# Tuning a minibinder against ATP synthase subunit delta

The binder covered a largely helical patch on ATP synthase subunit delta from Thermotogota. Leucines, isoleucines and phenylalanines shared this surface with serines and a few charged side chains, and a loop added further hydrophobic residues.

Target sequence: MRFSAVAGRYARALLNVAIEKEKEEEYLRFLDLVCQIYESSRELFDNPILKPEKKISLIKEIMKSFGQEMDEFQERFLTLVFERKRQKLLRNIRDLFEYEKILSEQKVPANLSIAHSPEDEELSLLRKFVRKYALKDPVFDISIDESLIAGALVEFEGFRLDTTVQGRLKRIAREALKRGEMS

Starting minibinder, 73 residues: MPPTLEEIAAMAAARLEAEGYSLEDYGVDLQEAFDGFMERVENYPLIRSNPKIFKIFMYIYLLVILEKRRRRR

Predicted structure:
Amino acid sequence: MRFSAVAGRYARALLNVAIEKEKEEEYLRFLDLVCQIYESSRELFDNPILKPEKKISLIKEIMKSFGQEMDEFQERFLTLVFERKRQKLLRNIRDLFEYEKILSEQKVPANLSIAHSPEDEELSLLRKFVRKYALKDPVFDISIDESLIAGALVEFEGFRLDTTVQGRLKRIAREALKRGEMS
Amino acid sequence: MPPTLEEIAAMAAARLEAEGYSLEDYGVDLQEAFDGFMERVENYPLIRSNPKIFKIFMYIYLLVILEKRRRRR
């Protein structure tokens, strides 16, 4: 893979937002359409005679003709790309976004230990967190463990996320011992 | 009857006139600009087959020409 580090940063930032909003498919369609618009007239969109704000306004107008609206984060993303004169990377950003999106959709079995039976919203937040940080879609095997007090412990294949109150208390106690004057 | 591509280009030019540009003041011949634009988009069916898309891109093309000539004055 020969994508630049810059394109990688843009693609991951956009994917993290898309995962959080549960709009990964919509964001991929956004990138597809923006790439098509840019590639249809590179000369016009690369021309510095037009300010970035005008370029974004025109892209929004073209997207509207396809029945597609740009949300506020998509607009800020494109504005940044054009302000930094990085619009030539749009195809690379789109391709890397799709690649990492596909990785983040791969199902893996995961153990979820949690103090109380989770609501669907809590499971959704845990799923999103794992997808963003491990690029895997966990299928939870749920265990109730009241000794955790609150929060969740997620474990699979070398990944460990401990947001429990029990885990935080243990970390606080460990830090207090390190700062103690016992020696 | 749907408008011809030339009529759509005139609508794009009218939009620029409404925004304070004068094609005449900058010596822009609309027919010449239209012919040049058609050559540039010959192989882009996205632009040629959709009147709304064609109008927006024709507007952009004219805007770039006008802005380049404005800077030279």

Most initial contacts came from the binder's fourth helix, which reached from target F66 to the target loop carrying I49 and L50. Every structure and binding effect described here was computed rather than measured. Each variant was built from the best design so far, called the parent sequence, and compared with it.

## 1. L46→F + V64→I

Binder L46, in helix 3, touched target F66, while binder V64, in helix 4, lay against target L44, I49 and L50. The pair was computed to be favorable and entered the parent sequence.

The new ring reached target Q36, I37 and S40 as well as F66, and the isoleucine added target N47. Elsewhere, binder K68 met target I49, and binder I53 lost target S65. Both larger side chains may have filled spare room, but their contributions could not be separated.

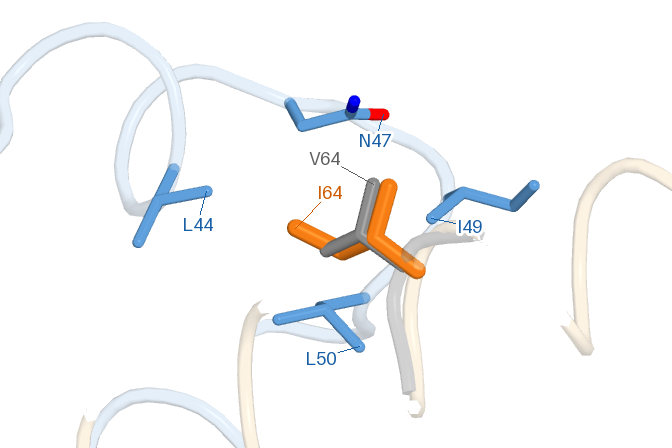
Binder V64→I, with the old side chain in gray, the new one in orange, and target L44, N47, I49 and L50 in blue. These views use one predicted model apiece and draw its polar contacts as dashes; the discussion ignores those that don't recur across predictions.

## 2. E67→F

Binder E67, in helix 4, rested against target I49. Computed binding went down sharply, and the binder could not be placed reliably. A ring beside isoleucine is chemically reasonable, so the contacts did not explain this result.

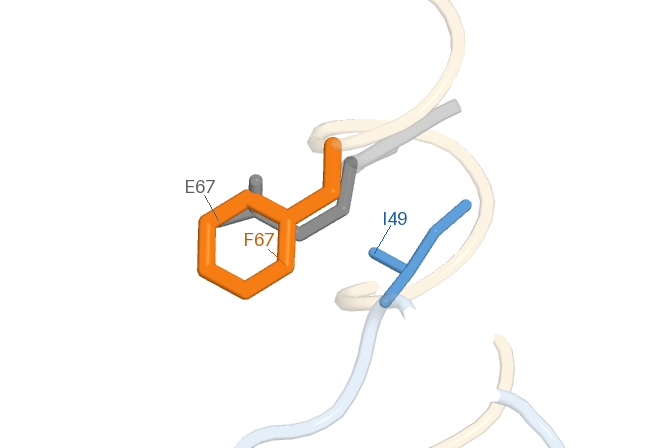
Binder E67→F beside target I49.

## 3. I64→K

Binder I64 sat among target L44, N47, I49 and L50. With lysine there, the design was predicted to bind far more weakly. No dependable complex emerged, plausibly because burying a charge among mostly nonpolar neighbors is costly.

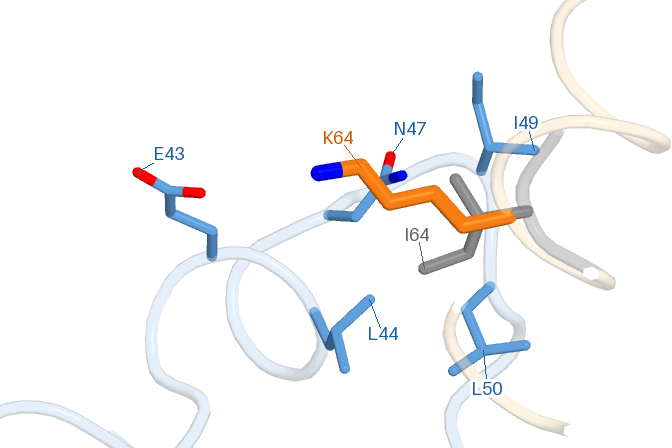
Binder I64→K with target E43, L44, N47, I49 and L50.

## 4. I64→F

The same isoleucine, contacting target L44 and the loop, became phenylalanine. The modelled interface deteriorated badly, leaving the binding geometry uncertain. Hydrophobicity alone was evidently insufficient, and the ring was probably too bulky for a site that accepted valine and isoleucine.

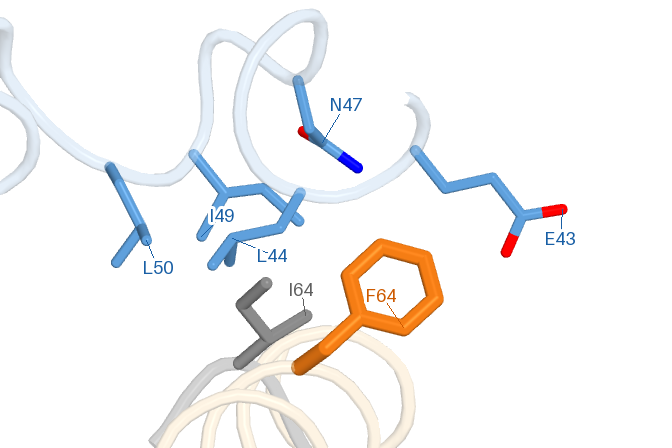
Binder I64→F with target E43, L44, N47, I49 and L50.

## 5. R15→Y

Binder R15, in helix 1, formed a salt bridge with target E61 but also lay near the positive charge of target K54. Tyrosine was expected to reduce affinity greatly, and gave no trustworthy bound arrangement. The salt bridge may have been worth more than any relief from repulsion.

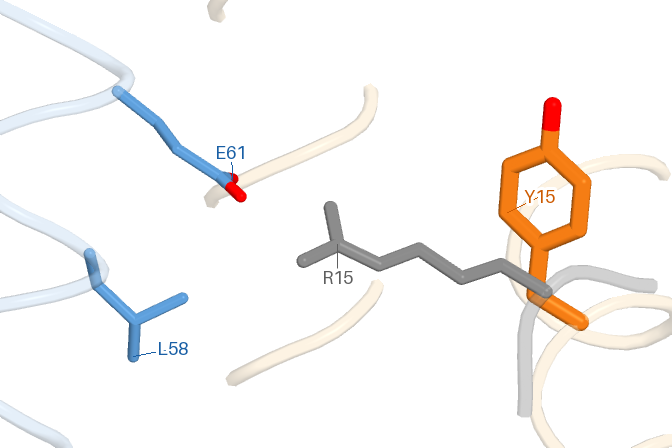
Binder R15→Y near target L58 and E61.

## 6. F57→L + I60→E

In the middle of helix 4, binder F57 contacted target S41, F45 and I62, and binder I60 met target L44 and L58. These edits were computed to be strongly unfavorable.

The model found no convincing placement. Shrinking the ring and putting a carboxylate against two leucines could each have disrupted the hydrophobic center.

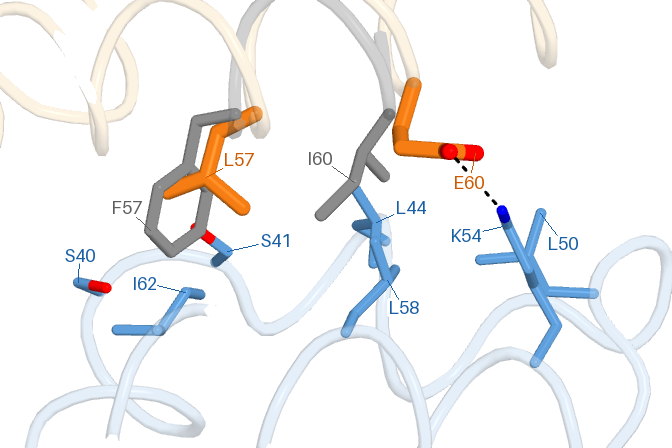
Binder F57→L + I60→E with target S40, S41, L44, L50, K54, L58 and I62.

## 7. L63→I

Binder L63, in helix 4, leaned on target L50. Swapping it for its isomer sent computed binding steeply down.

Isoleucine only grazed target L50 and K54, and neighboring binder I64 lost target I49. Isoleucine branches closer to the backbone than leucine, which likely put its bulk in a less useful place.

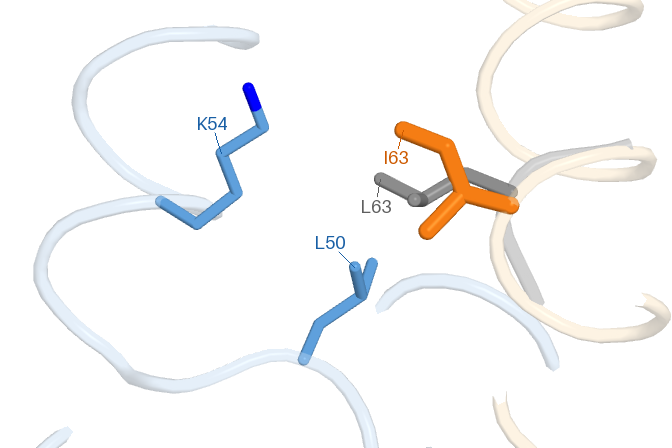
Binder L63→I beside target L50 and K54.

## 8. Y59→V + E67→M

Binder Y59, in helix 4, hydrogen-bonded to target K54 and lay against both that lysine and target L58, while binder E67 touched target I49. The variant was predicted to bind much more weakly, with no well-defined complex.

Valine has neither tyrosine's reach nor its hydroxyl, which may have mattered, although the methionine could also have contributed.

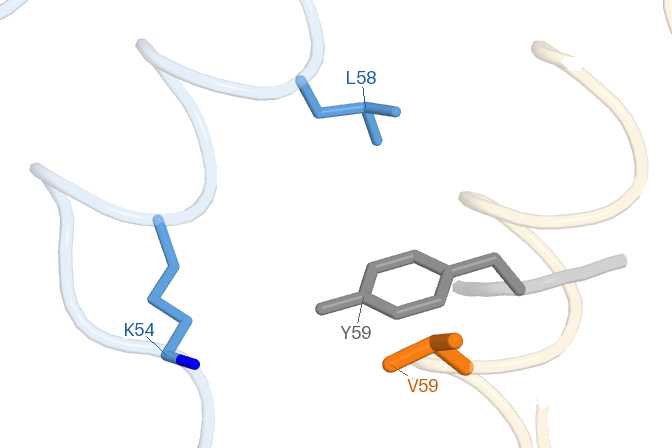
Binder Y59→V with target K54 and L58.

## 9. K52→F + Y59→R

Binder K52, early in helix 4, touched target S65, and binder Y59 engaged target K54 and L58. The modelled interface deteriorated severely.

The binder's position was unresolved. Arginine may have been repelled by target K54, or phenylalanine may have suited the small polar serine poorly.

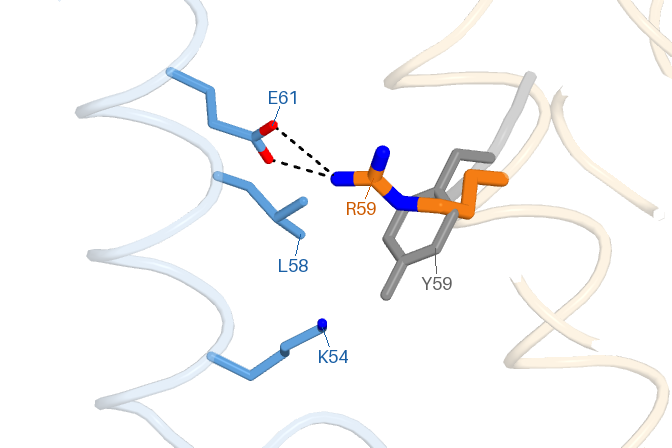
Binder Y59→R near target K54, L58 and E61.

## 10. R15→Q + R71→Q

Binder R15 paired with target E61, and binder R71, late in helix 4, contacted target I49. Neutralizing both was expected to reduce affinity substantially.

No reliable new contacts could be read. Losing the salt bridge would fit variant 5, but neither glutamine was tested alone.

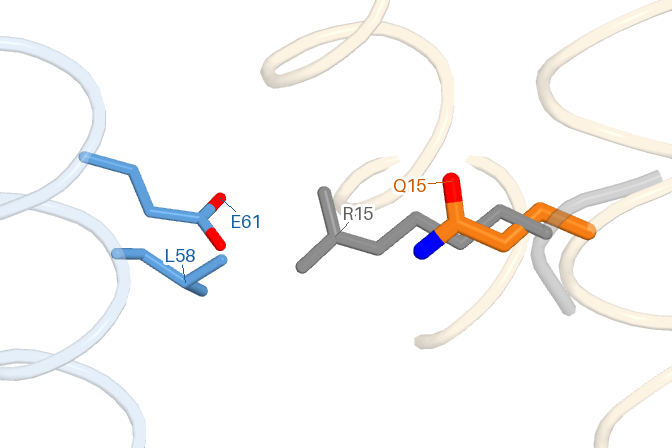
Binder R15→Q near target L58 and E61.

## 11. F57→A + K68→R

Binder F57 nestled against target S41, F45 and I62, while binder K68, in helix 4, touched target I49. Computed binding dropped a long way, and no credible complex formed in the model.

Removing the ring probably left a hydrophobic gap. The arginine preserved charge and seems the milder edit, though its effect was not isolated.

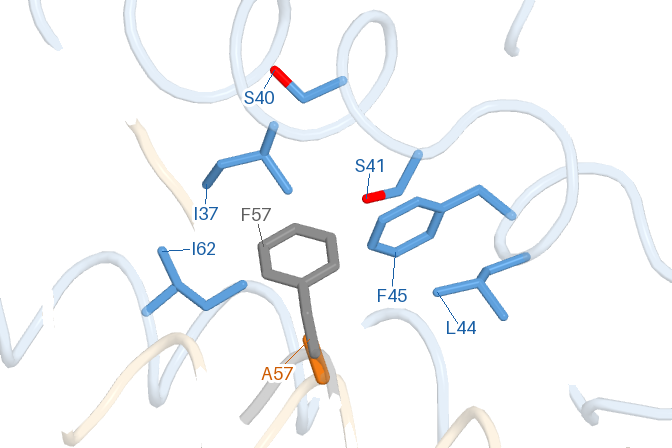
Binder F57→A with target I37, S40, S41, L44, F45 and I62.

## 12. I53→V

Binder I53, near the start of helix 4, touched target F66. The valine variant was predicted to bind more tightly and became the parent sequence.

Valine kept the same nonpolar partner with one carbon fewer. It may have fitted more comfortably, but the contacts did not reveal why.

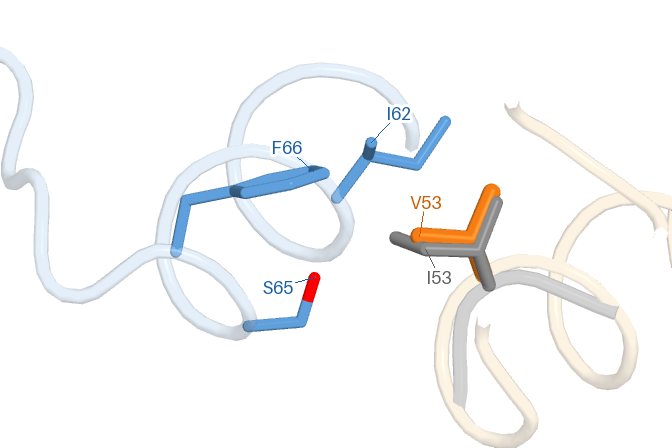
Binder I53→V with target I62, S65 and F66.

## 13. F46→K + R71→I

In the new parent sequence, binder F46 covered target L33, Q36, I37 and F66, and binder R71 still met target I49. This combination was computed to be unfavorable.

Lysine made a hydrogen bond to target Q36 but gave up the ring's packing. Isoleucine retained target I49, while binder I60 lost a contact with target F45. The polar bond probably failed to repay the lost nonpolar contact, though either edit could have contributed.

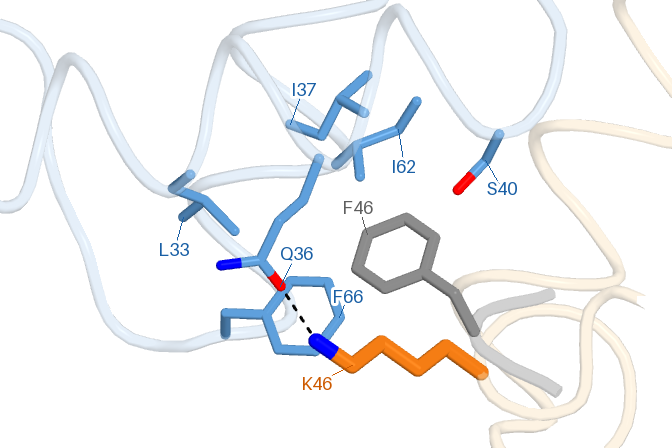
Binder F46→K with target L33, Q36, I37, S40, I62 and F66.

## 14. Y44→N + I60→L

Binder Y44, in a loop, rested on target S40, and binder I60 contacted target L44, F45 and L58. The modelled interface improved, and both edits were carried forward.

Asparagine hydrogen-bonded to the backbone of target S40, while leucine kept the isoleucine's partners. Binder I56, F57 and Y61 gained contacts with target L58, S40 and L44, respectively. The new bond, the altered branching or both may have seated helix 4 more snugly.

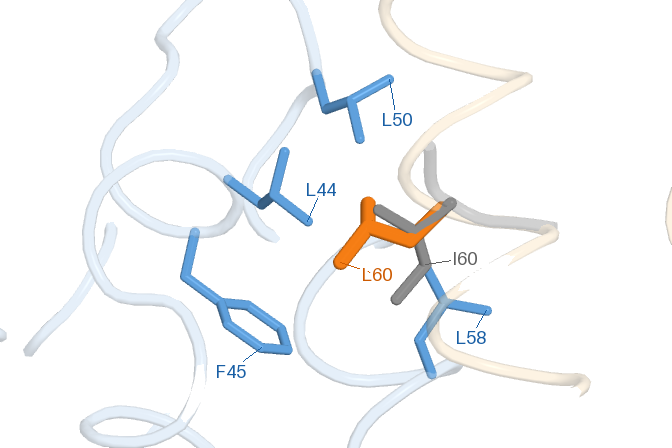
Binder I60→L with target L44, F45, L50 and L58.

## 15. F46→Y + F57→R

Binder F46 lay against target L33, Q36, I37 and F66, and binder F57 now touched target I37, S40, S41, F45 and I62. Replacing both was expected to reduce affinity drastically.

The model settled on no dependable orientation. A charge in the largely hydrophobic site of binder F57 was the likelier cause, leaving the tyrosine's own effect unknown.

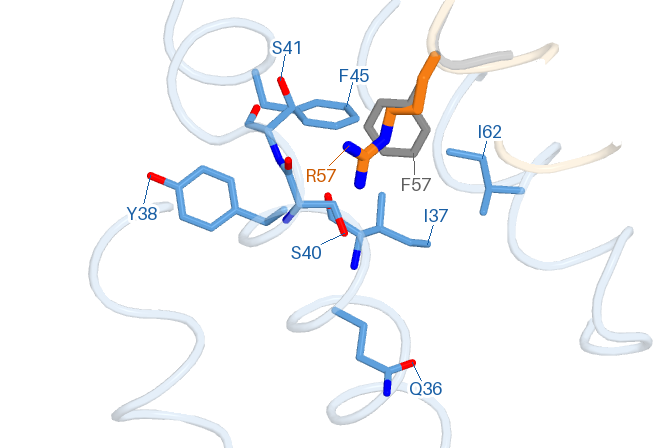
Binder F57→R, laid onto the earlier design's pose, with target Q36, I37, Y38, S40, S41, F45 and I62.

## 16. R15→K + I64→A

Binder R15 bridged to target E61 near target K54, while binder I64 met target L44, N47, I49 and L50. Computed binding went down markedly.

Lysine kept the salt bridge, whereas alanine lost target I49 and only brushed the others. That points toward lost packing at the loop, although a need for arginine itself could not be excluded.

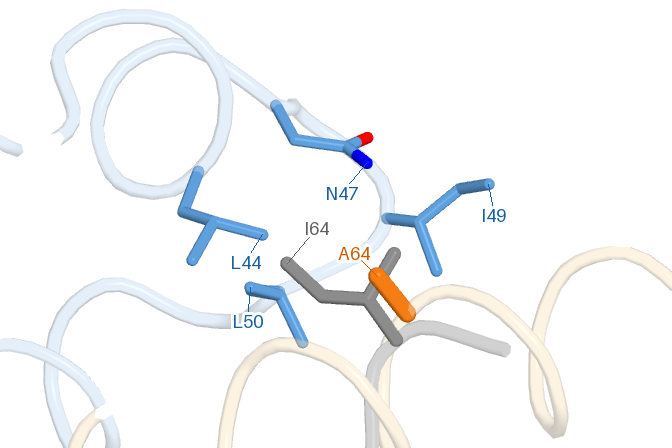
Binder I64→A with target L44, N47, I49 and L50.

## 17. F46→H

Binder F46, spanning target L33, Q36, I37 and F66, was changed alone. The variant was predicted to bind more weakly.

Histidine held no consistent contact with the target, and binder K68 lost target I49. A smaller, more polar ring apparently matched this mostly hydrophobic patch less well.

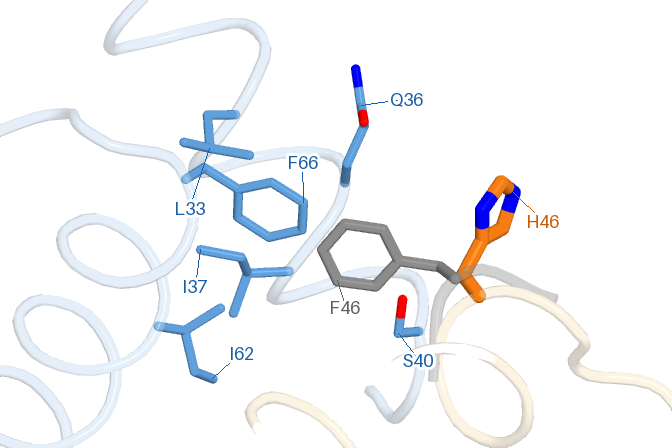
Binder F46→H with target L33, Q36, I37, S40, I62 and F66.

## The final design and what the predictions favor

Variant 14 was the best overall. It carried Y44→N + L46→F + I53→V + I60→L + V64→I and was predicted to bind far more tightly than the starting design, with a confidently modelled interface.

Final sequence: MPPTLEEIAAMAAARLEAEGYSLEDYGVDLQEAFDGFMERVENNPFIRSNPKVFKIFMYLYLLIILEKRRRRR

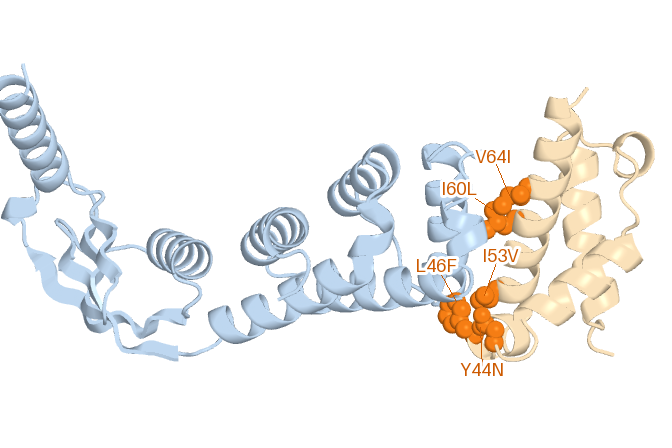
The final complex, with the target in pale blue, the binder in pale orange and side chains that differ from the start as orange spheres.

Against the target's helices, the predictions favor closely fitted hydrophobic side chains: binder F46 over target L33, I37 and F66, a compact binder V53 beside target F66, and binder F57 and L60 in the center. At the target loop they favor specific aliphatic shapes, namely leucine at binder position 63 and isoleucine at 64.

Around that core, they favor keeping binder R15 paired with target E61, binder Y59 bonded to target K54, and binder N44 bonded to the backbone of target S40. The evidence for binder positions 44, 57, 59 and 60 came only from paired edits.

The predictions argue against charges at the binder's hydrophobic positions, shrinking F57 or I64 to alanine, histidine at 46, isoleucine at 63, and phenylalanine at 64 or 67.